User: What is the target, and where does the binder sit on it?

Advisor: It is a KTSC domain-containing protein from Capnocytophaga, possibly just one domain of it. The site is made mostly of strands, bordered by loops and a little helix. All structures and binding outcomes here are computed, not measured.

User: Here is the target: MNIKEINPNTVVVTTSYVTQNQHPIVSVFYDEDGDLQVFSQEGADMEKVQLITFQQILTIDPSLLTIGNLNKGEQFYRDSPKEQWRKK

And the starting binder, a nanobody numbered sequentially along its chain: QVQLQESGGGVVGPGGSLRLACAFSGRTFSKPNMAWFRQTPGEERDFVAAISSSGSSTSYGDFVEGRFTITRDNAKNTVNLQMNFLKPEDTADYYCAAIRSVDGPYLKFYWGQGTQVTVSS

Backbone model:
């Protein structure tokens, strides 16, 4: 499916590094439950986890849309927000 | 191995209130982040609310519009969802979820069995 088609209310797992400290998103996982997990370089820090909606994360980083097509179980990464997404 | 048990669902009229509860247990050295989701037959699951392990941070789906409040009691290993001003479109199965770290760079969700909420017109 195209990432643009994801339900705006779909849950996104991230951290306060992304939502509060504005650290760039470099890692994306579309998990088997149909939820997105997006992280900065610090990764999935359980002490900083936040759940928000897909609509909310797009206001923070609309460049997620440049992923294009994705399927459940796929992982994407980039070295910086200026680089293209690479599928893992 | 996390065990989740929801309760508190039922039938109410429009504008009514319900309080959902989720009891969680399992062998763990840290308290999980907890969330509520809902689903109607033939539709995708919607995010309702989430609360951090300490209870210090909460978030809500856009459709909640201030009507629901998530809280937790870590001494009792419970999380609650207070639902006010219920509308017919809030009718759904409501699921509790726990979010845990696993091997690898990403997180794992553990799901309860669900509790039905029906808002009859």
């Amino acid at each position: 499916m195209n990432i643009k088609e994801i339900n705006p209310n779909t849950v996104v797992v991230t951290t306060s590094y992304v939502t509060q400290n504005q650290h760039p998103i470099v890692s994306v996982f579309y998990d088997e439950d149909g939820d997105l997990q997006v992280f900065s370089q610090e990764g999935a820090d359980m002490e900083k986890v936040q759940l928000i909606t897909f609509q909310q994360i797009l206001t923070i980083d609309p460049s997620l849309l440049t992923i294009g097509n994705l399927n459940k179980g796929e992982q994407f990464y980039r070295d910086s927000p200026k680089e293209q997404w690479r599928k893992k | 191995q996390v065990q989740l048990q929801e309760s508190g669902g039922g039938v109410v009229g429009p504008g009514g209130s319900l309080r959902l509860a989720c009891a969680f247990s399992g062998r763990t050295f840290s308290k999980p982040n907890m969330a509520w989701f809902r689903q109607t037959p033939g539709e995708e699951r919607d995010f309702v609310a989430a609360i951090s392990s300490s209870g210090s941070s909460t978030s809500y789906g856009d459709f909640v519009e201030g009507r629901f409040t998530i809280t937790r009691d870590n001494a009792k290993n419970t999380v609650n969802l207070q639902m006010n001003f219920l509308k017919p479109e809030d009718t759904a199965d409501y699921y509790c979820a726990a979010i845990r770290s696993v091997d690898g760079p990403y997180l794992k969700f553990y799901w309860g069995q669900g509790t039905q909420v029906t808002v009859s017109s």

The first candidate changes serine 57 to aspartate in CDR2, where the serine only grazes the target's Gln50. How does it compare with the start?

Advisor: It probably matches it. Aspartate also just brushes Gln50, so the position seems too peripheral for the charge to matter. The start remains the best design so far.

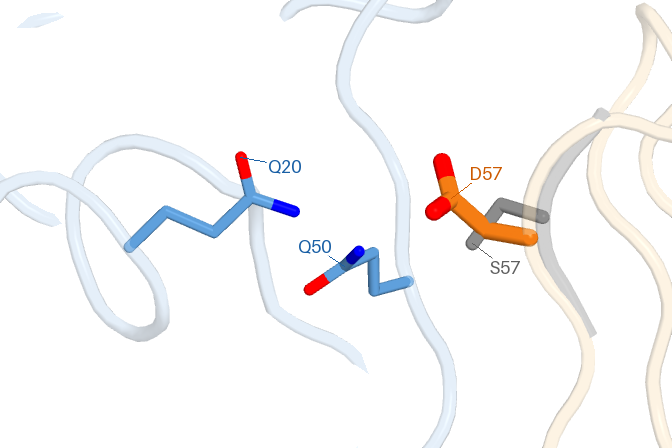
Serine 57 to aspartate, with the old side chain in gray, the new one in orange and the target's Gln20 and Gln50 in blue. Throughout, dashed lines are the polar contacts of just the one model drawn; some don't hold up in repeat predictions, and the text doesn't count them.

User: Tyr106 in CDR3 hydrogen-bonds to the target's Ser27 and rests against Phe29, Gln37, Phe39 and Gln75. True or false: changing tyrosine 106 to methionine would improve binding.

Advisor: False, it is predicted to do far worse. Methionine keeps only the Phe29 contact, and the binder's Trp111 loses its hydrogen bond to the target's Asp33. A thin, flexible chain probably cannot cover this patch as a flat ring does.

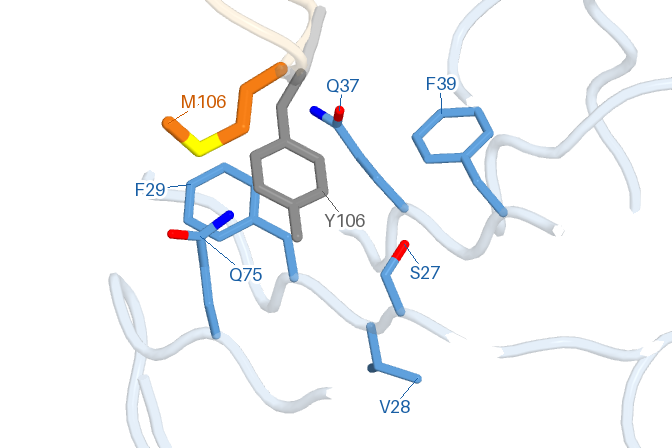
Tyrosine 106 to methionine, near the target's Ser27, Phe29, Gln37, Phe39 and Gln75.

User: Ser59 in CDR2 hydrogen-bonds to the backbone of the target's Leu51. Is serine 59 to valine an improvement?

Advisor: No, the two are predicted to be roughly equal. Valine cannot make that bond but leans on the target's Ile52, which may compensate. Serine stays.

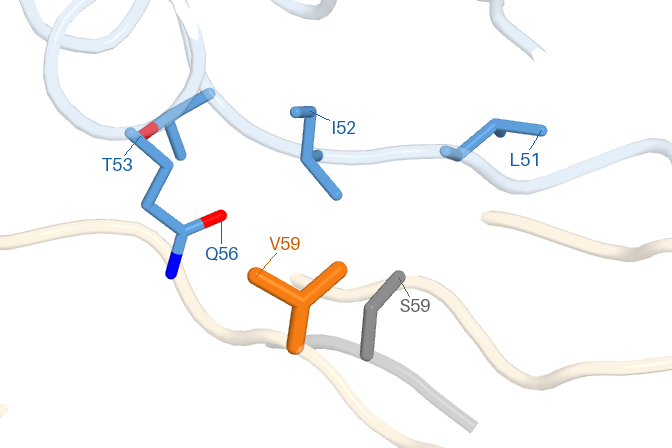
Serine 59 to valine, beside the target's Leu51 and Ile52.

User: Phe109 in CDR3 lies against the target's Val13. What does phenylalanine 109 to histidine do?

Advisor: It probably underperforms by a wide margin. Histidine leaves Val13 and hydrogen-bonds to the target's Asp33 and Asp35. Meanwhile the binder's Arg45 loses its bond to the Asp33 backbone and its salt bridge with Asp35. The new bonds seem a poor trade for a hydrophobic contact and an existing charge pair.

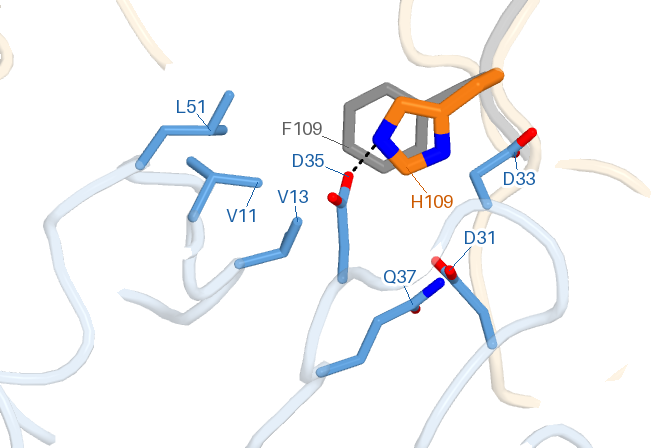
Phenylalanine 109 to histidine, with the target's Val13, Asp33 and Asp35.

User: Back to the serine that bonds to the backbone of the target's Leu51. True or false: serine 59 to leucine would beat the best design so far.

Advisor: False, it is expected to fall far behind. Leucine touches the target's Leu51 and Ile52 without the hydrogen bond. Valine also lacks that bond and ties, so the likelier problem is leucine's extra bulk.

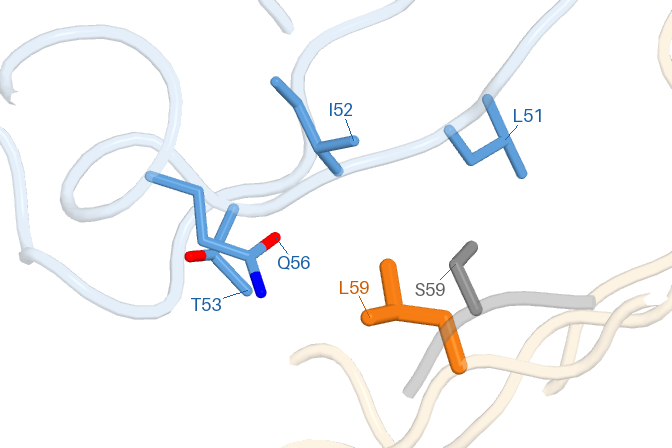
Serine 59 to leucine, next to the target's Leu51 and Ile52.

User: Is tyrosine 106 to proline an improvement, where the tyrosine spans the target's patch from Ser27 to Gln75?

Advisor: No, the prediction is a step backward. Proline reaches only the target's Phe29, and the binder's Trp111 comes away from the target's Asp33. Its small aliphatic ring presumably leaves most of the patch bare.

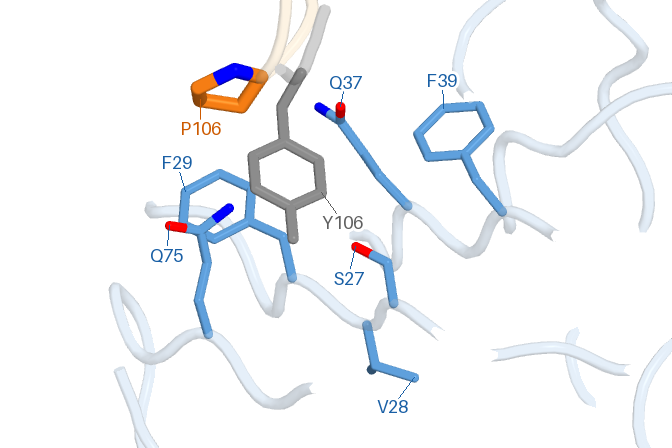
Tyrosine 106 to proline, facing the target's Ser27, Phe29 and Phe39.

User: How about tyrosine 106 to phenylalanine, removing the hydroxyl from the residue that bonds to the target's Ser27?

Advisor: It probably matches the best design so far. The hydrogen bond goes, but the ring still contacts the target's Ser27, Phe29, Gln37, Phe39 and Gln75, and adds Val28 and Tyr77. This suggests that the aromatic ring matters more than the hydroxyl. Tyrosine is kept.

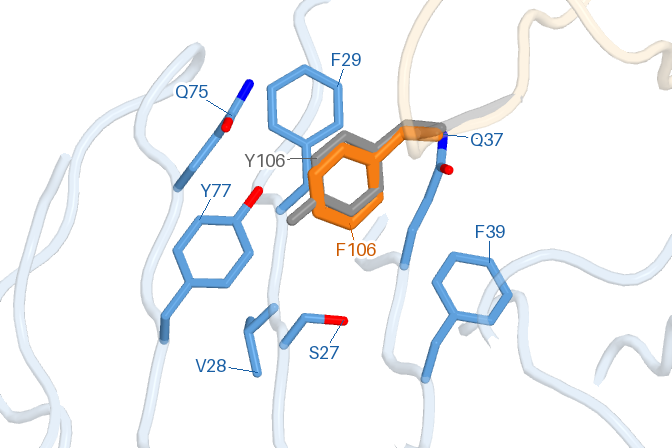
Tyrosine 106 to phenylalanine, among the target's Ser27, Val28, Phe29, Gln37, Phe39, Gln75 and Tyr77.

User: That tyrosine's target neighbors include polar Gln37 and Gln75. True or false: tyrosine 106 to glutamate would do better.

Advisor: False, it is predicted to underperform. Glutamate hydrogen-bonds to the target's Gln75 and touches Phe29, but gives up Ser27, Gln37 and Phe39. Like methionine and proline, it seems unable to replace the ring's broad coverage, though the contacts do not explain why methionine fares worst.

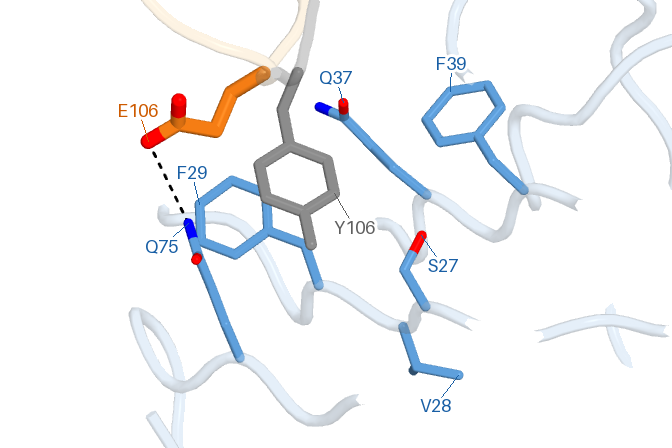
Tyrosine 106 to glutamate, with the target's Phe29, Phe39 and Gln75.

User: Asp103 in CDR3 has no lasting contact with the target. Is aspartate 103 to glycine an improvement?

Advisor: Yes, a predicted improvement, and it becomes the best design so far. Glycine makes no steady contact either. Elsewhere, the binder's Phe109 picks up the target's Val11, and the binder's contacts with the target's Asn9 rearrange. The effect is probably indirect: glycine may let the loop settle better, or it may help to remove a negative charge facing an acidic target.

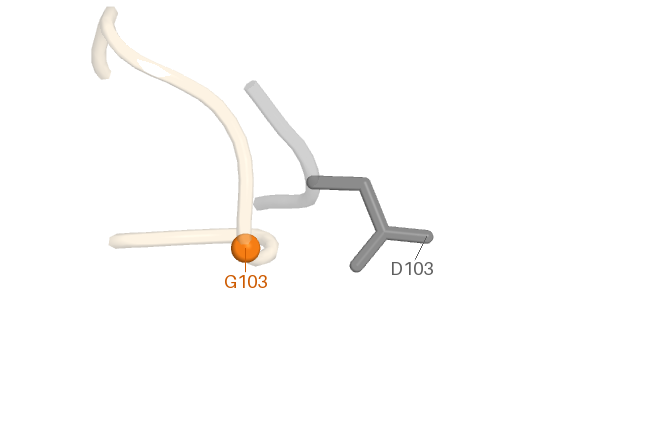
Aspartate 103 to glycine, with no target residue close enough to draw.

User: Leu107 in CDR3 bonds through its backbone to the target's Gln37 and nestles against Ala44, Met46 and Val49. How does leucine 107 to valine compare with the Gly103 design?

Advisor: It probably underperforms. Valine keeps the backbone bond and touches the target's Val13, but loses Ala44, Met46 and Val49. It appears too short to reach that hydrophobic cluster.

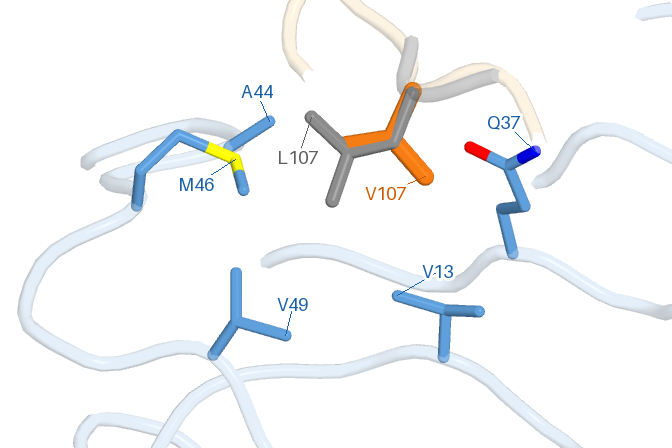
Leucine 107 to valine, with the target's Val13, Gln37, Ala44, Met46 and Val49.

User: Lys31 in CDR1 makes no steady target contact. True or false: lysine 31 to threonine would come out ahead.

Advisor: False, the two are predicted to tie. Threonine does not engage the target either, which probably explains it. Lysine stays.

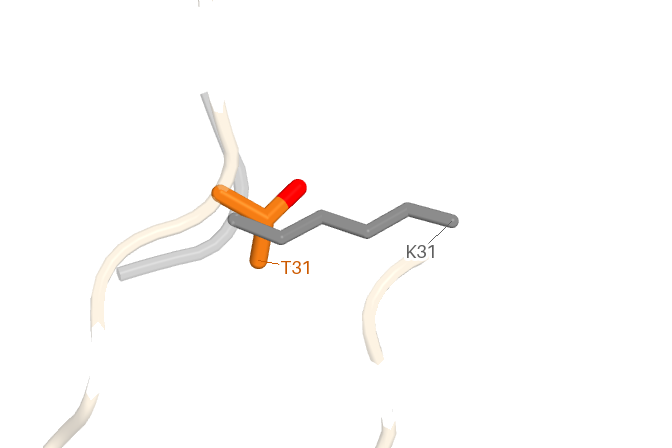
Lysine 31 to threonine, with no target residue near enough to show.

User: Is serine 59 to phenylalanine an improvement on the serine and its bond to the backbone of the target's Leu51?

Advisor: No, it is a large step backward in the predictions. The ring contacts the target's Gln50, Leu51 and Ile52, while the binder's Asp46 loses hold of the target's Asn7 and Asn9. Taken with valine and leucine, this suggests a tight space where larger side chains nudge the binder out of position.

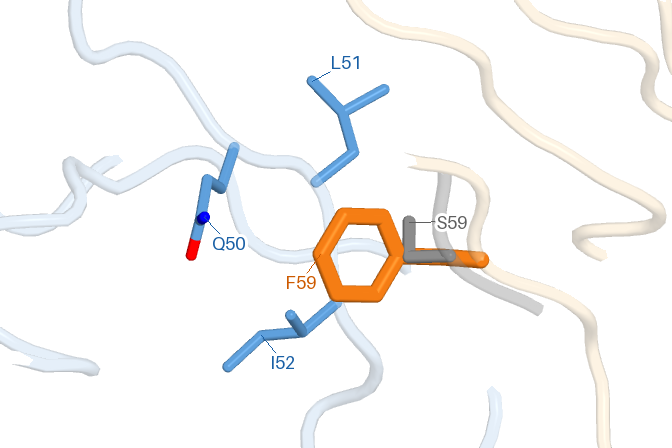
Serine 59 to phenylalanine, alongside the target's Gln50, Leu51 and Ile52.

User: Ile99 in CDR3 sits against the target's Leu51. How does isoleucine 99 to leucine fare?

Advisor: It probably outperforms the best design so far, and is carried forward with Gly103. Leucine contacts the target's Val13 instead, and the binder's Phe109 takes up the target's Leu51, although the binder's Leu107 lets go of the target's Val49. Branching farther from the backbone seems to let these hydrophobic groups fit together better at the same size.

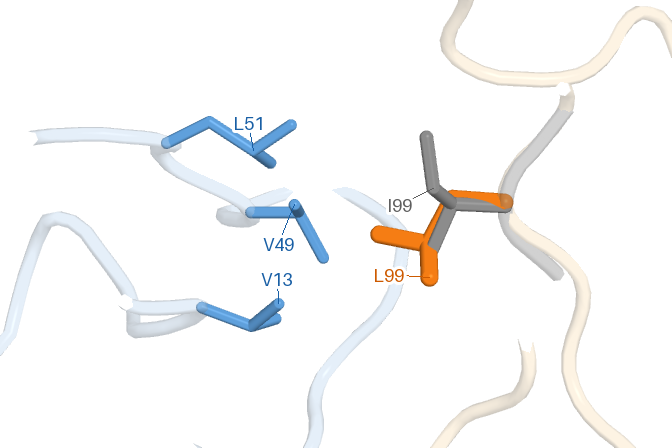
Isoleucine 99 to leucine, with the target's Val13, Val49 and Leu51.

User: Pro105 in CDR3 only skims the target's Phe39 and Ala44. True or false: proline 105 to phenylalanine would beat the design with Leu99 and Gly103.

Advisor: False, it is expected to do far worse. Phenylalanine touches the target's Ser27, while the binder's Asp46 loses the target's Asn7 and Asn9. Proline may be shaping the loop next to the binder's Tyr106, or the new ring may simply be too bulky.

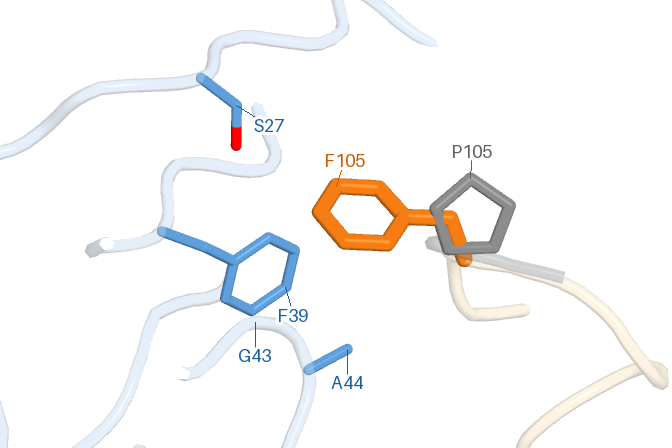
Proline 105 to phenylalanine, near the target's Ser27, Phe39 and Ala44.

User: Leu107 now touches the target's Ala44 and Met46 and still bonds to Gln37. Is leucine 107 to glycine an improvement?

Advisor: No, a predicted step backward. The backbone bond survives, but the side-chain contacts vanish, and a new hydrogen bond from the binder's Ser57 to the target's Gln50 does not make up for them. As with valine, failing to reach Ala44 and Met46 is the likely cost.

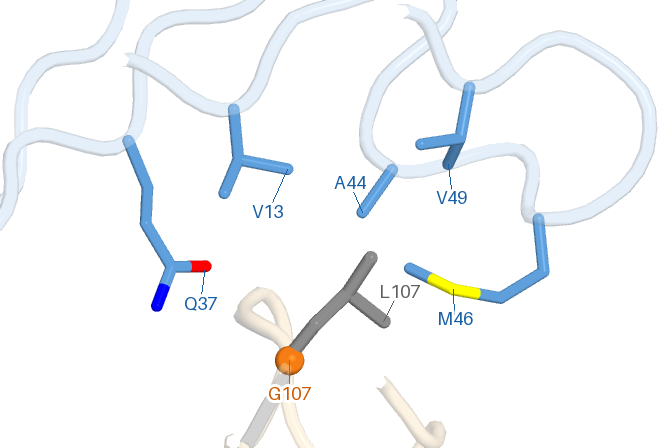
Leucine 107 to glycine, with the target's Gln37, Ala44 and Met46.

User: Asn33 in CDR1 rests on the target's Val49. What does asparagine 33 to alanine do?

Advisor: It probably underperforms. Alanine still touches Val49, so the local contact does not explain the drop. The binder's Ser52 and Ser53 gain contacts with the target's Glu47 and Met46, while its Asp46 loses the target's Asn7 and Asn9. The smaller residue may let the binder tilt.

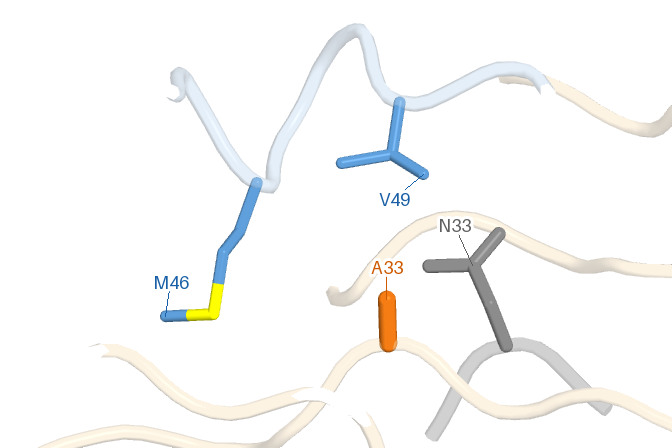
Asparagine 33 to alanine, beside the target's Met46 and Val49.

User: Leu99 contacts the target's Val13. True or false: leucine 99 to valine would bind better.

Advisor: False, it is predicted to underperform. Valine loses Val13 and merely grazes the target's Met46 and Leu51. Like isoleucine it branches close to the backbone, and it is smaller still, so it probably lacks leucine's reach.

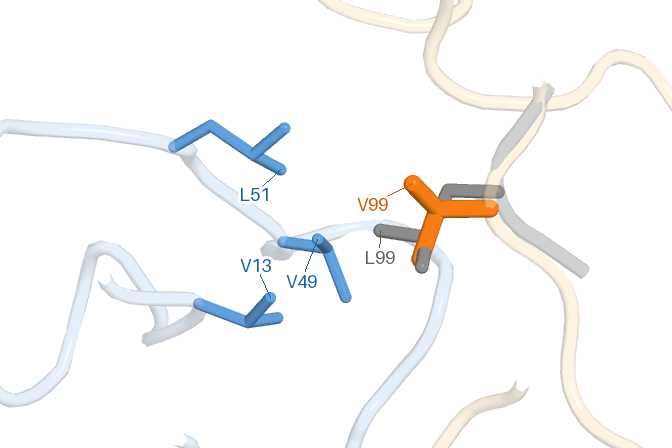
Leucine 99 to valine, with the target's Val13, Val49 and Leu51.

User: Ser101 in CDR3 touches the target's Met46. Is serine 101 to aspartate an improvement?

Advisor: No, they are predicted to be roughly equal. Aspartate keeps the same contact, and its charge appears to be tolerated without adding anything. Serine stays.

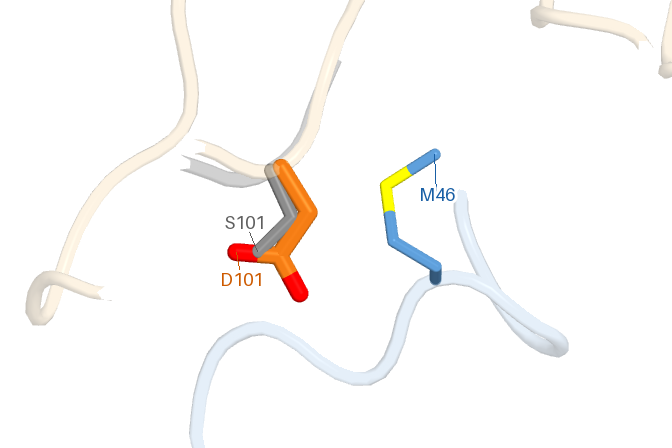
Serine 101 to aspartate, next to the target's Met46.

User: Which design is best overall?

Advisor: The one combining aspartate 103 to glycine with isoleucine 99 to leucine. It is predicted to bind far better than the start, with a confidently modelled interface.

Its sequence is: QVQLQESGGGVVGPGGSLRLACAFSGRTFSKPNMAWFRQTPGEERDFVAAISSSGSSTSYGDFVEGRFTITRDNAKNTVNLQMNFLKPEDTADYYCAALRSVGGPYLKFYWGQGTQVTVSS

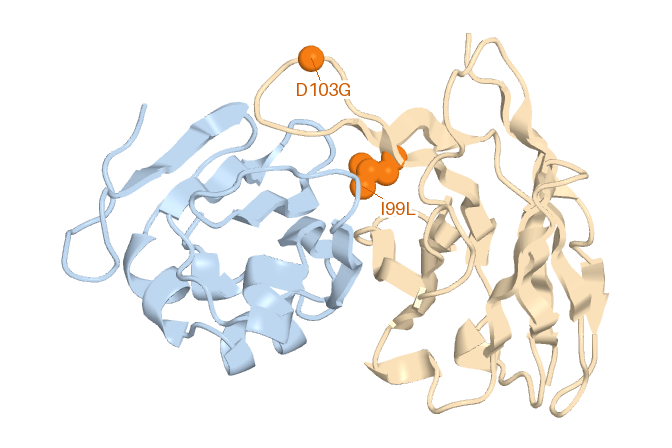
The final complex, with the target in pale blue, the binder in pale orange and the changed positions, Leu99 and Gly103, as orange spheres.

User: What does this target want from a binder?

Advisor: The predictions favor hydrophobic side chains of the right shape in CDR3. Binder position 106 wants an aromatic ring, tyrosine or phenylalanine, over the target's Phe29, Gln37, Phe39 and Gln75. Leucine suits 107, reaching the target's Ala44 and Met46, and 99, reaching the target's Val13. Phenylalanine at 109 covers the target's Val11, Val13 and Leu51. Glycine is preferred to aspartate at 103, proline to phenylalanine at 105, and asparagine to alanine at 33. Position 59 should stay small, as serine or valine.

The framework also contributes in the modelled complex, though no candidate changes it. The binder's Phe37 and Phe47 lie on the target's Val11, its Arg45 and Trp111 bond to the target's Asp33, and Arg45 also pairs with the target's Asp35. The binder's Asp46 holds the target's Asn7 and Asn9, and its Asp62 bonds to the target's Gln55 and Gln56.

The changes tried at binder positions 31, 57 and 101 make little predicted difference. The predictions argue against bulk at 59, shorter side chains at 99 or 107, histidine at 109, and losing the aromatic ring at 106.